# Nanobody variants against an XRE family transcriptional regulator

The target was an XRE family transcriptional regulator from Chloroflexota.

Target sequence, possibly a single domain: MIRLRVKEVAEAHGLNMSQLSRRSDVSFSTVKRLWRNPHRSASTEILEKLAAAIGVSIHDLIEELPDP

Starting nanobody, numbered sequentially along the chain: QLQLVETGGGLVKPGGSLRLSCVVSGFPLSMYMMAWVRQAPGKELEWVSSIIALFGFLYYEDSVKGRFTISTDNAKNTLYLQMSSLKPEDTAVYYCARQRFFTREYTYWGQGTQVTVSS

This is the structural model for those sequences.
């Protein structure tokens, strides 16, 4: 199952939700939602903005978990 | 049980169109990377197209760009491949598969549907 790693990657680069929201130009409510819910959908545009703000690729924001 | 069932193959003349369908059971296809893969007679498997429906990511092999369109209907848990401007070199068995994220490894396969493009 595919999940987001937004929280983990942002924190590894020294960013909190507020800093990520401001740097990415993604609303705080959207950042908070993706930070707390790694299985939420997100548009390509939002993921590109978050990746650019952190300094990583979109690929780094996404992972696949093993089947249960 | 996990099951992928392809339909929609057939015989079509060059320049024609076909729409392939793959009904998925046992997992929500929108949460995975899904692919169409084909095998022509005597040839190796060739990746054709992939989709991550959760994020709207679409990927195409260079020779099918602009001719083929991958899509999903998440409510029906169904994957599609709309093929147009078909060429004899598109002749193959087409498989629906669950693709391991950003690899050429596939964890589950359908039985395939034959597409034949011939004058």
């Amino acid at each position: 199952m595919i999940r987001l790693r937004v929280k983990e990657v942002a924190e590894a680069h020294g960013l909190n939700m507020s800093q990520l929201s401001r740097r990415s130009d993604v609303s705080f409510s959207t950042v908070k939602r993706l930070w707390r819910n790694p299985h939420r959908s997100a548009s390509t545009e939002i993921l590109e903005k978050l990746a650019a703000a952190i300094g990583v690729s979109i690929h780094d924001l996404i992972e696949e978990l093993p089947d249960p | 049980q996990l099951q992928l069932v392809e339909t929609g193959g057939g015989l079509v003349k060059p320049g024609g169109s076909l729409r392939l369908s793959c009904v998925v059971s046992g997992f929500p296809l929108s949460m995975y990377m899904m692919a169409w893969v084909r095998q022509a007679p005597g040839k190796e498997l060739e990746w054709v197209s992939s989709i991550i429906a959760l994020f709207g990511f679409l990927y195409y092999e260079d020779s099918v760009k602009g001719r083929f369109t991958i899509s999903t209907d998440n409510a029906k848990n169904t994957l599609y491949l709309q093929m147009s401007s078909l060429k004899p070199e598109d002749t193959a068995v087409y498989y629906c598969a669950r693709q391991r994220f950003f690899t050429r490894e596939y964890t589950y396969w359908g039985q395939g549907t034959q597409v034949t493009v011939s004058s």

All structures and binding outcomes reported here were computed rather than measured.

## Step 1. Position 101

Glutamine in place of the binder's Phe101, in CDR3: predicted binding held steady versus the starting design, which remained the current lead. Glutamine gave up the ring's contacts with target Ile2, His59 and Ile62, but kept the backbone hydrogen bond to target Glu64, added another to that residue's main chain and touched neighboring Glu63. These gains, with new contacts from binder Tyr59 and Phe102, may have offset the lost packing.

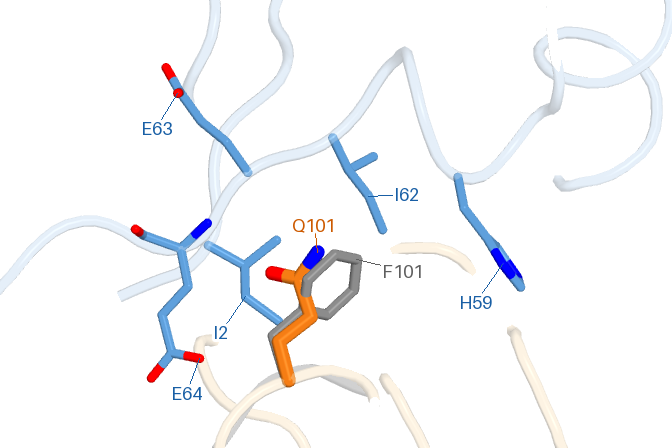
Glutamine (orange) in place of Phe101 (gray), with target Ile2, His59, Ile62, Glu63 and Glu64 in blue. These views use one predicted model apiece and draw its polar contacts as dashes; some don't hold up in repeat predictions, and the text doesn't count them.

## Step 2. Position 32

Model output for asparagine in place of the binder's Tyr32, in CDR1, indicated impaired binding, and the mutation was dropped. Tyrosine had rested against target Met1. A short polar side chain would probably cover methionine less well, although the variant could not be placed reliably enough to check.

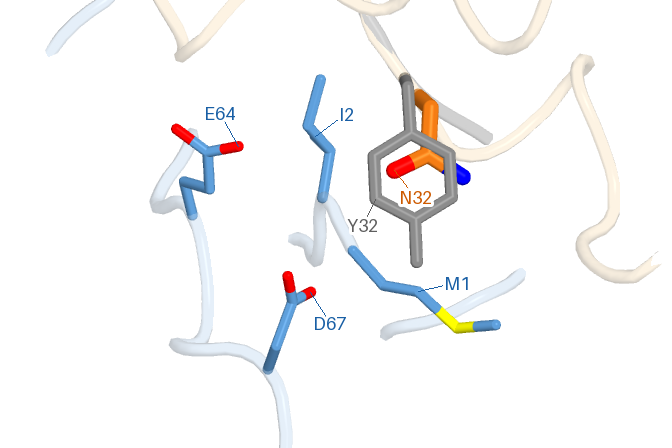
Asparagine in place of Tyr32, with target Met1, Ile2, Glu64 and Asp67.

## Step 3. Position 102

When the binder carried arginine in place of Phe102, in CDR3, its complex was predicted to form more readily, and this variant became the current lead. Phenylalanine had lain against target His59, whereas arginine formed a salt bridge with target Asp60. Charge pairing probably contributed, perhaps helped by new contacts from binder Phe57 and Tyr59 to target His59.

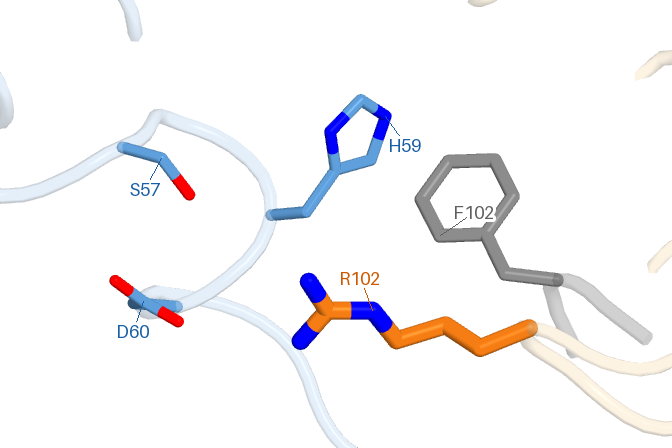
Arginine in place of Phe102, with target Ser57, His59 and Asp60.

## Step 4. Positions 55 and 100

With leucine in place of Phe55 (CDR2) and tyrosine in place of Arg100 (CDR3) introduced into the binder, modelled binding weakened, and neither was kept. Leucine still reached target Leu4, Leu47 and Ile62, but lost Ile2, Ser41, Ala42 and the hydrogen bond to Thr44. Tyrosine settled against target Glu64, which arginine had only grazed. Poorer filling of the largely hydrophobic site around binder position 55 was a plausible cause, though the mutations were not separated.

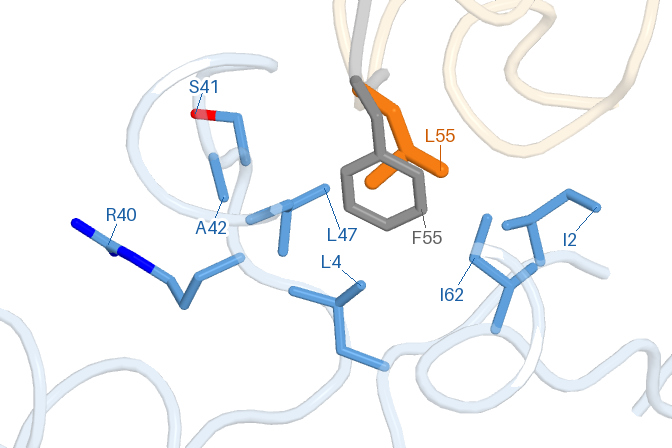
Leucine in place of Phe55, with target Ile2, Leu4, Ala42, Leu47 and Ile62.

## Step 5. Positions 54 and 57

For isoleucine in place of Leu54 and leucine in place of Phe57, both in the binder's CDR2, the computed verdict was favorable, and both joined the current lead. Isoleucine lost contact with target Arg40, stayed against Ser41 and gained a main-chain hydrogen bond with Ala42. Leucine retained only target Ile58, where phenylalanine had also touched Thr44, Leu47, His59 and Ile62. Better backbone pairing may have outweighed the lost packing, but neither mutation could be credited alone.

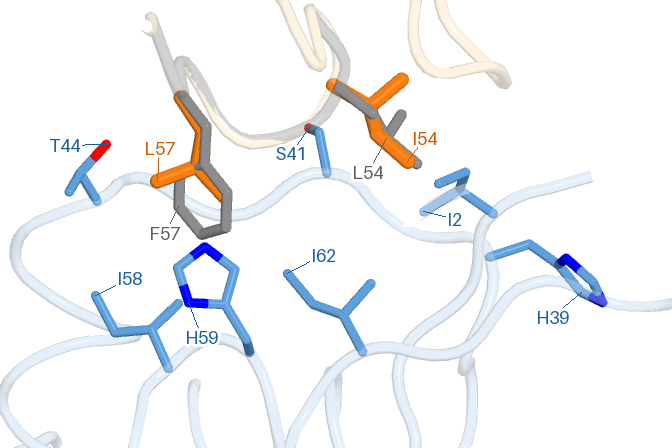
Isoleucine in place of Leu54 and leucine in place of Phe57, with target Ser41, Thr44, Ile58, His59 and Ile62.

## Step 6. Positions 101 and 102

Isoleucine in place of Phe101 and asparagine in place of Arg102, in the binder's CDR3: predicted binding deteriorated sharply versus the current lead, which was retained. Isoleucine held on to target Ile62 and Glu64 but lost Ile2, His59 and Glu63. The short, neutral asparagine only brushed target His59 and made no salt bridge with Asp60. Step 3 suggested that the missing charge mattered, although reduced packing could have added to the loss.

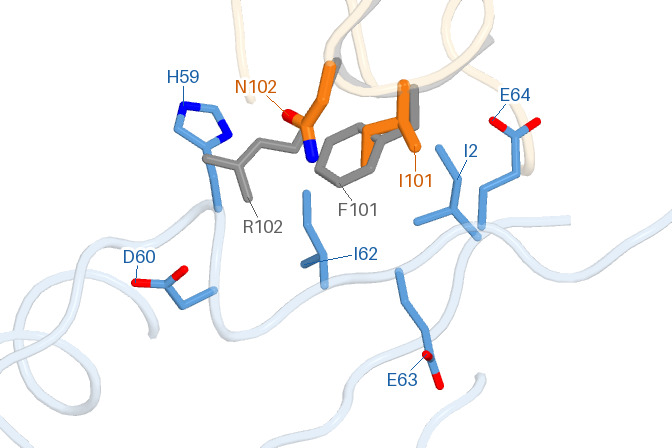
Isoleucine in place of Phe101 and asparagine in place of Arg102, with target Ile2, His59, Asp60, Ile62 and Glu64.

## Step 7. Positions 56 and 108

Model output for glutamine in place of the binder's Gly56 (CDR2) and arginine in place of its Tyr108 (CDR3) showed essentially unaltered binding, so the current lead stood. The hydrogen bond from position 56 to target Thr44 survived, as it needed only the binder's backbone. Tyrosine had scarcely reached target Asp67, and arginine found no lasting partner, while binder Tyr32 gained contact with that aspartate.

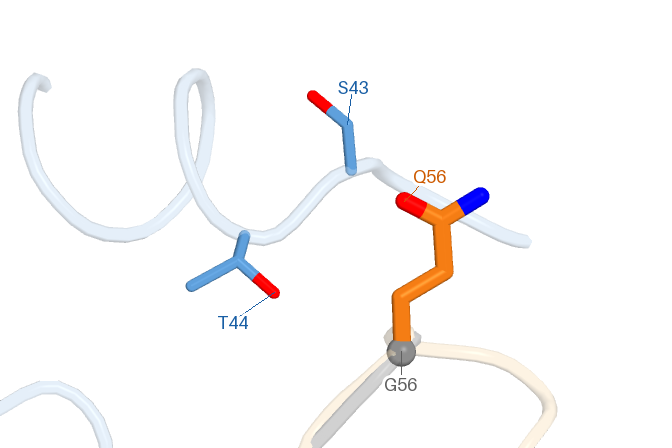
Glutamine in place of Gly56, with target Ser43 and Thr44.

## Step 8. Positions 54 and 55

When the binder carried tyrosine in place of Ile54 and isoleucine in place of Phe55, its complex was expected to form less readily, and the pair was set aside. Tyrosine added contacts with target Ile2 and Arg40, and bonded to Ser41 instead of Ala42. Isoleucine kept only target Leu47 and Ile62 from phenylalanine's broad footprint. A ring at binder position 54 apparently did not make up for removing the one next door.

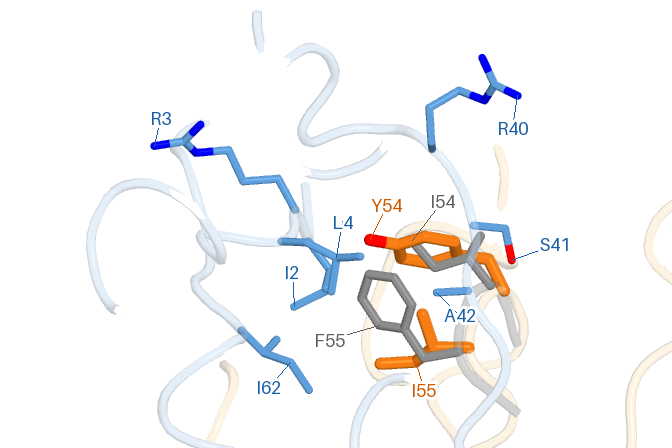
Tyrosine in place of Ile54 and isoleucine in place of Phe55, with target Ile2, Leu4, Arg40, Ser41, Ala42 and Ile62.

## Step 9. Position 32

With proline in place of Tyr32 introduced into the binder, predicted binding weakened greatly, and tyrosine was kept. Proline lost target Met1 and only skimmed Ile2. Farther away, binder Arg102 lost its salt bridge with target Asp60. Proline restricts the backbone and may have shifted the binding pose, but together with step 2 the result also suggested a role for the tyrosine side chain itself.

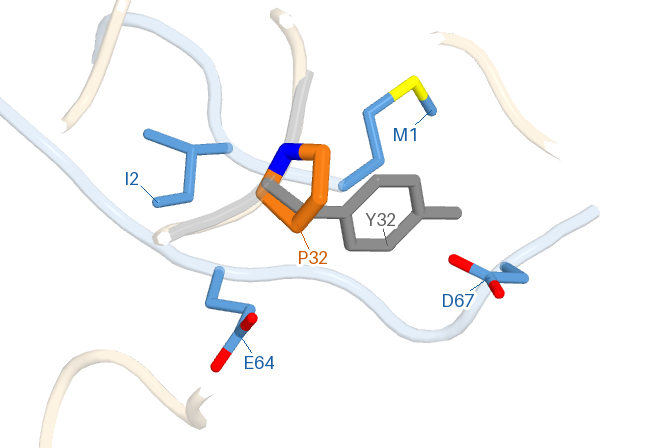
Proline in place of Tyr32, with target Met1, Ile2, Glu64 and Asp67.

## Step 10. Positions 31 and 55

For threonine in place of the binder's Met31 (CDR1) and tyrosine in place of its Phe55, the predicted verdict was favorable, and this variant became the current lead. Threonine lost contact with target Met1 but preserved main-chain pairing with Ile2. Tyrosine kept the ring's hydrophobic contacts, touched target Arg3 instead of Ser41, and added hydrogen bonds to the backbones of target Leu4 and Thr44. A hydroxyl plausibly suited a nonpolar site edged by backbone groups, although its effect was not isolated from threonine's.

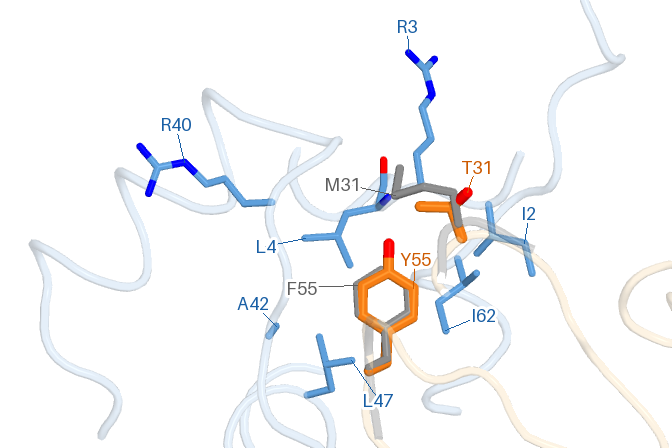
Threonine in place of Met31 and tyrosine in place of Phe55, with target Ile2, Arg3, Leu4, Ala42, Leu47 and Ile62.

## Step 11. Positions 55 and 100

Glutamate in place of the binder's Tyr55 and lysine in place of its Arg100: computed binding deteriorated severely versus the current lead, and both were discarded. The variant yielded no dependable bound structure. Since arginine had hardly engaged target Glu64 and lysine preserved its charge, the likelier cause was a carboxylate replacing the ring among target Ile2, Leu4, Leu47 and Ile62.

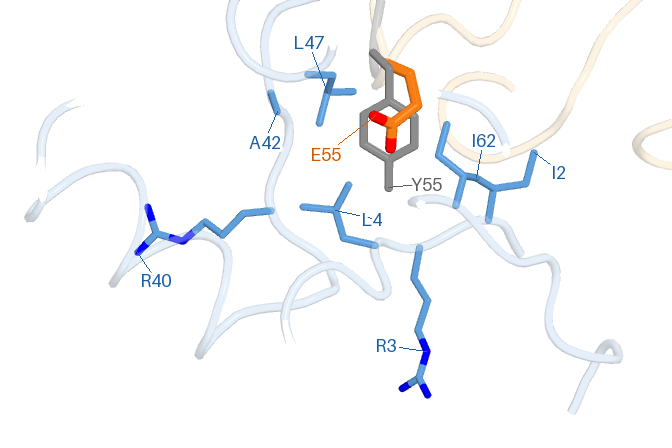
Glutamate in place of Tyr55, overlaid on the earlier design's pose, with target Ile2, Leu4, Leu47 and Ile62.

## Step 12. Position 59

Model output for leucine in place of the binder's Tyr59, in CDR2, indicated greatly impaired binding, so the current lead stood. Tyrosine had both leaned on target His59 and hydrogen-bonded to it. Leucine, shorter and without a hydroxyl, made no persistent contact. As a lone mutation, it pointed to this pairing as an important part of the modelled interface.

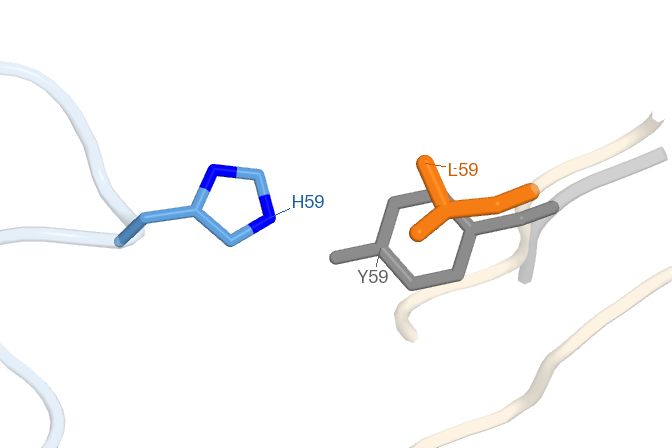
Leucine in place of binder Tyr59, with target His59.

## Step 13. Positions 56 and 102

When the binder carried histidine in place of both Gly56 and Arg102, its complex was predicted to form far less readily, and neither mutation was kept. Binder His56 preserved the backbone bond to target Thr44. Binder His102 still touched target His59, but the salt bridge with Asp60 was gone. Histidine is mostly uncharged at neutral pH, so the result was consistent with step 6, though a cost from bulk at position 56 was not excluded.

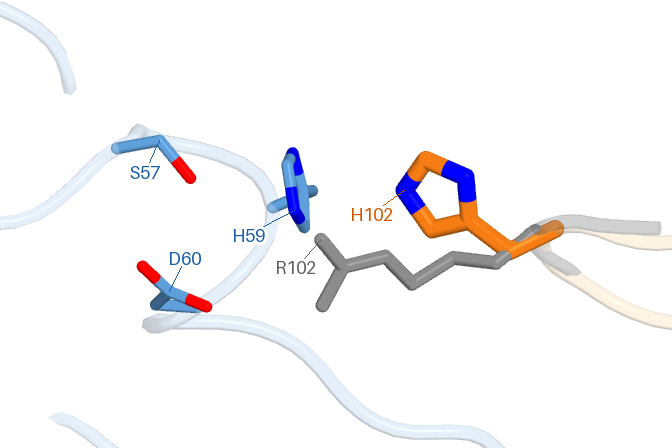
Histidine in place of Arg102, with target Ser57, His59 and Asp60.

## Step 14. Positions 55 and 98

With valine in place of Tyr55 and histidine in place of Arg98 (CDR3) introduced into the binder, modelled binding weakened sharply, and the current lead was retained. Of tyrosine's partners, the small valine reached only target Leu47. Histidine lost arginine's salt bridge with target Asp67 and merely grazed Glu64. Either loss, or both, could have explained the decline.

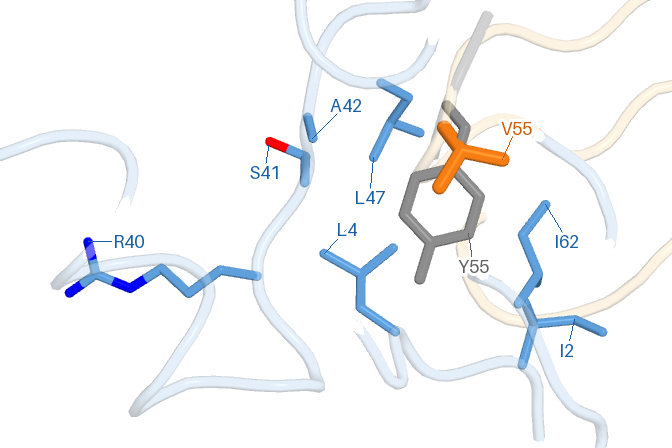
Valine in place of Tyr55, with target Ile2, Leu4, Ala42, Leu47 and Ile62.

## Step 15. Positions 54 and 55

For glutamine in place of the binder's Ile54 and valine in place of its Tyr55, the computed verdict was strongly unfavorable, and the pair was dropped. Glutamine kept isoleucine's contacts, reached target Ile2 and bonded to the backbones of His39 and Arg40. Valine retained only target Leu47 and a bond to Thr44, while binder Leu57 lost target Ile58. The added polar contacts apparently could not compensate for the missing ring.

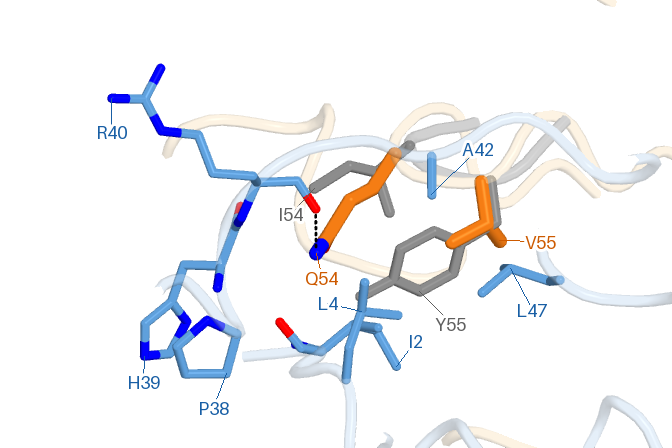
Glutamine in place of Ile54 and valine in place of Tyr55, with target Ile2, Leu4, His39, Arg40 and Leu47.

## Step 16. Positions 31 and 54

Methionine in place of the binder's Thr31 and arginine in place of its Ile54: predicted binding deteriorated versus the current lead, and neither was adopted. Methionine regained contact with target Met1. Arginine stayed beside target Ser41 and bonded to the backbones of Ile2 and His39, but lost main-chain pairing with Ala42. That loss, also seen in step 8, offered a possible explanation, though the mutations were not tested apart.

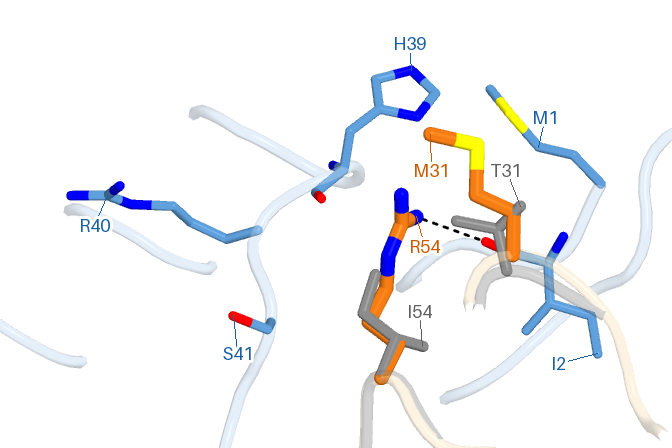
Methionine in place of Thr31 and arginine in place of Ile54, with target Met1, Ile2, His39, Arg40 and Ser41.

## Step 17. Position 108

Model output for phenylalanine in place of the binder's Tyr108 showed about the same binding, and the current lead stayed. Removing the hydroxyl cost only a marginal contact with target Asp67. As in step 7, this position appeared to contribute little.

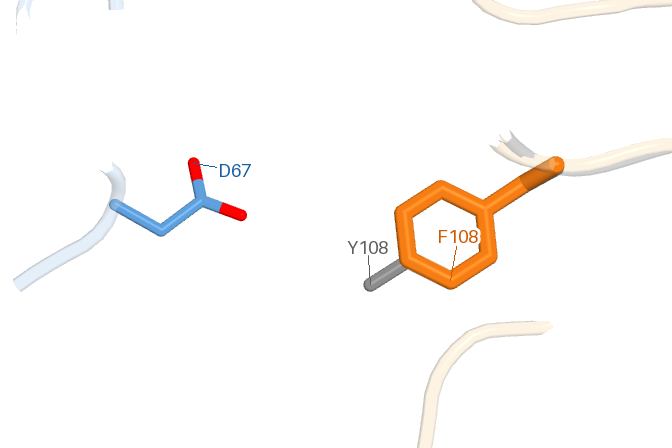
Phenylalanine in place of Tyr108, with target Asp67.

## The resulting design and the target's preferences

The best design came from step 10 and was predicted to bind far better than the start, with a confidently modelled interface. It carried threonine in place of Met31, isoleucine in place of Leu54, tyrosine in place of Phe55, leucine in place of Phe57 and arginine in place of Phe102.

Final sequence: QLQLVETGGGLVKPGGSLRLSCVVSGFPLSTYMMAWVRQAPGKELEWVSSIIAIYGLLYYEDSVKGRFTISTDNAKNTLYLQMSSLKPEDTAVYYCARQRFRTREYTYWGQGTQVTVSS

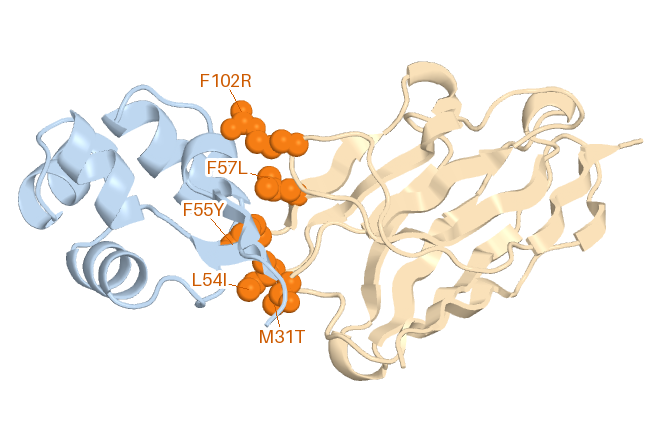
The final complex, with the target pale blue, the binder pale orange and side chains that differ from the start as orange spheres.

The predictions favored an aromatic ring at binder position 55 against target Ile2, Leu4, Leu47 and Ile62, with tyrosine also bonding to the nearby backbone. Around it, they favored binder Tyr32 against target Met1, binder Tyr59 against target His59, and a positive charge from binder Arg102 opposite target Asp60. Support for binder Arg98 opposite target Asp67, and for Thr31, Ile54 and Leu57 in the binder, came only from paired mutations, as did all evidence on position 55. Binder position 101 tolerated glutamine, as did position 56 within a pair, and position 108 was permissive.

The predictions argued against aliphatic or acidic side chains at binder position 55, uncharged ones at 102, asparagine or proline at 32, and leucine at 59. They also disfavored variants that gained contacts at position 54 while giving up the neighboring ring or the main-chain pairing with target Ala42.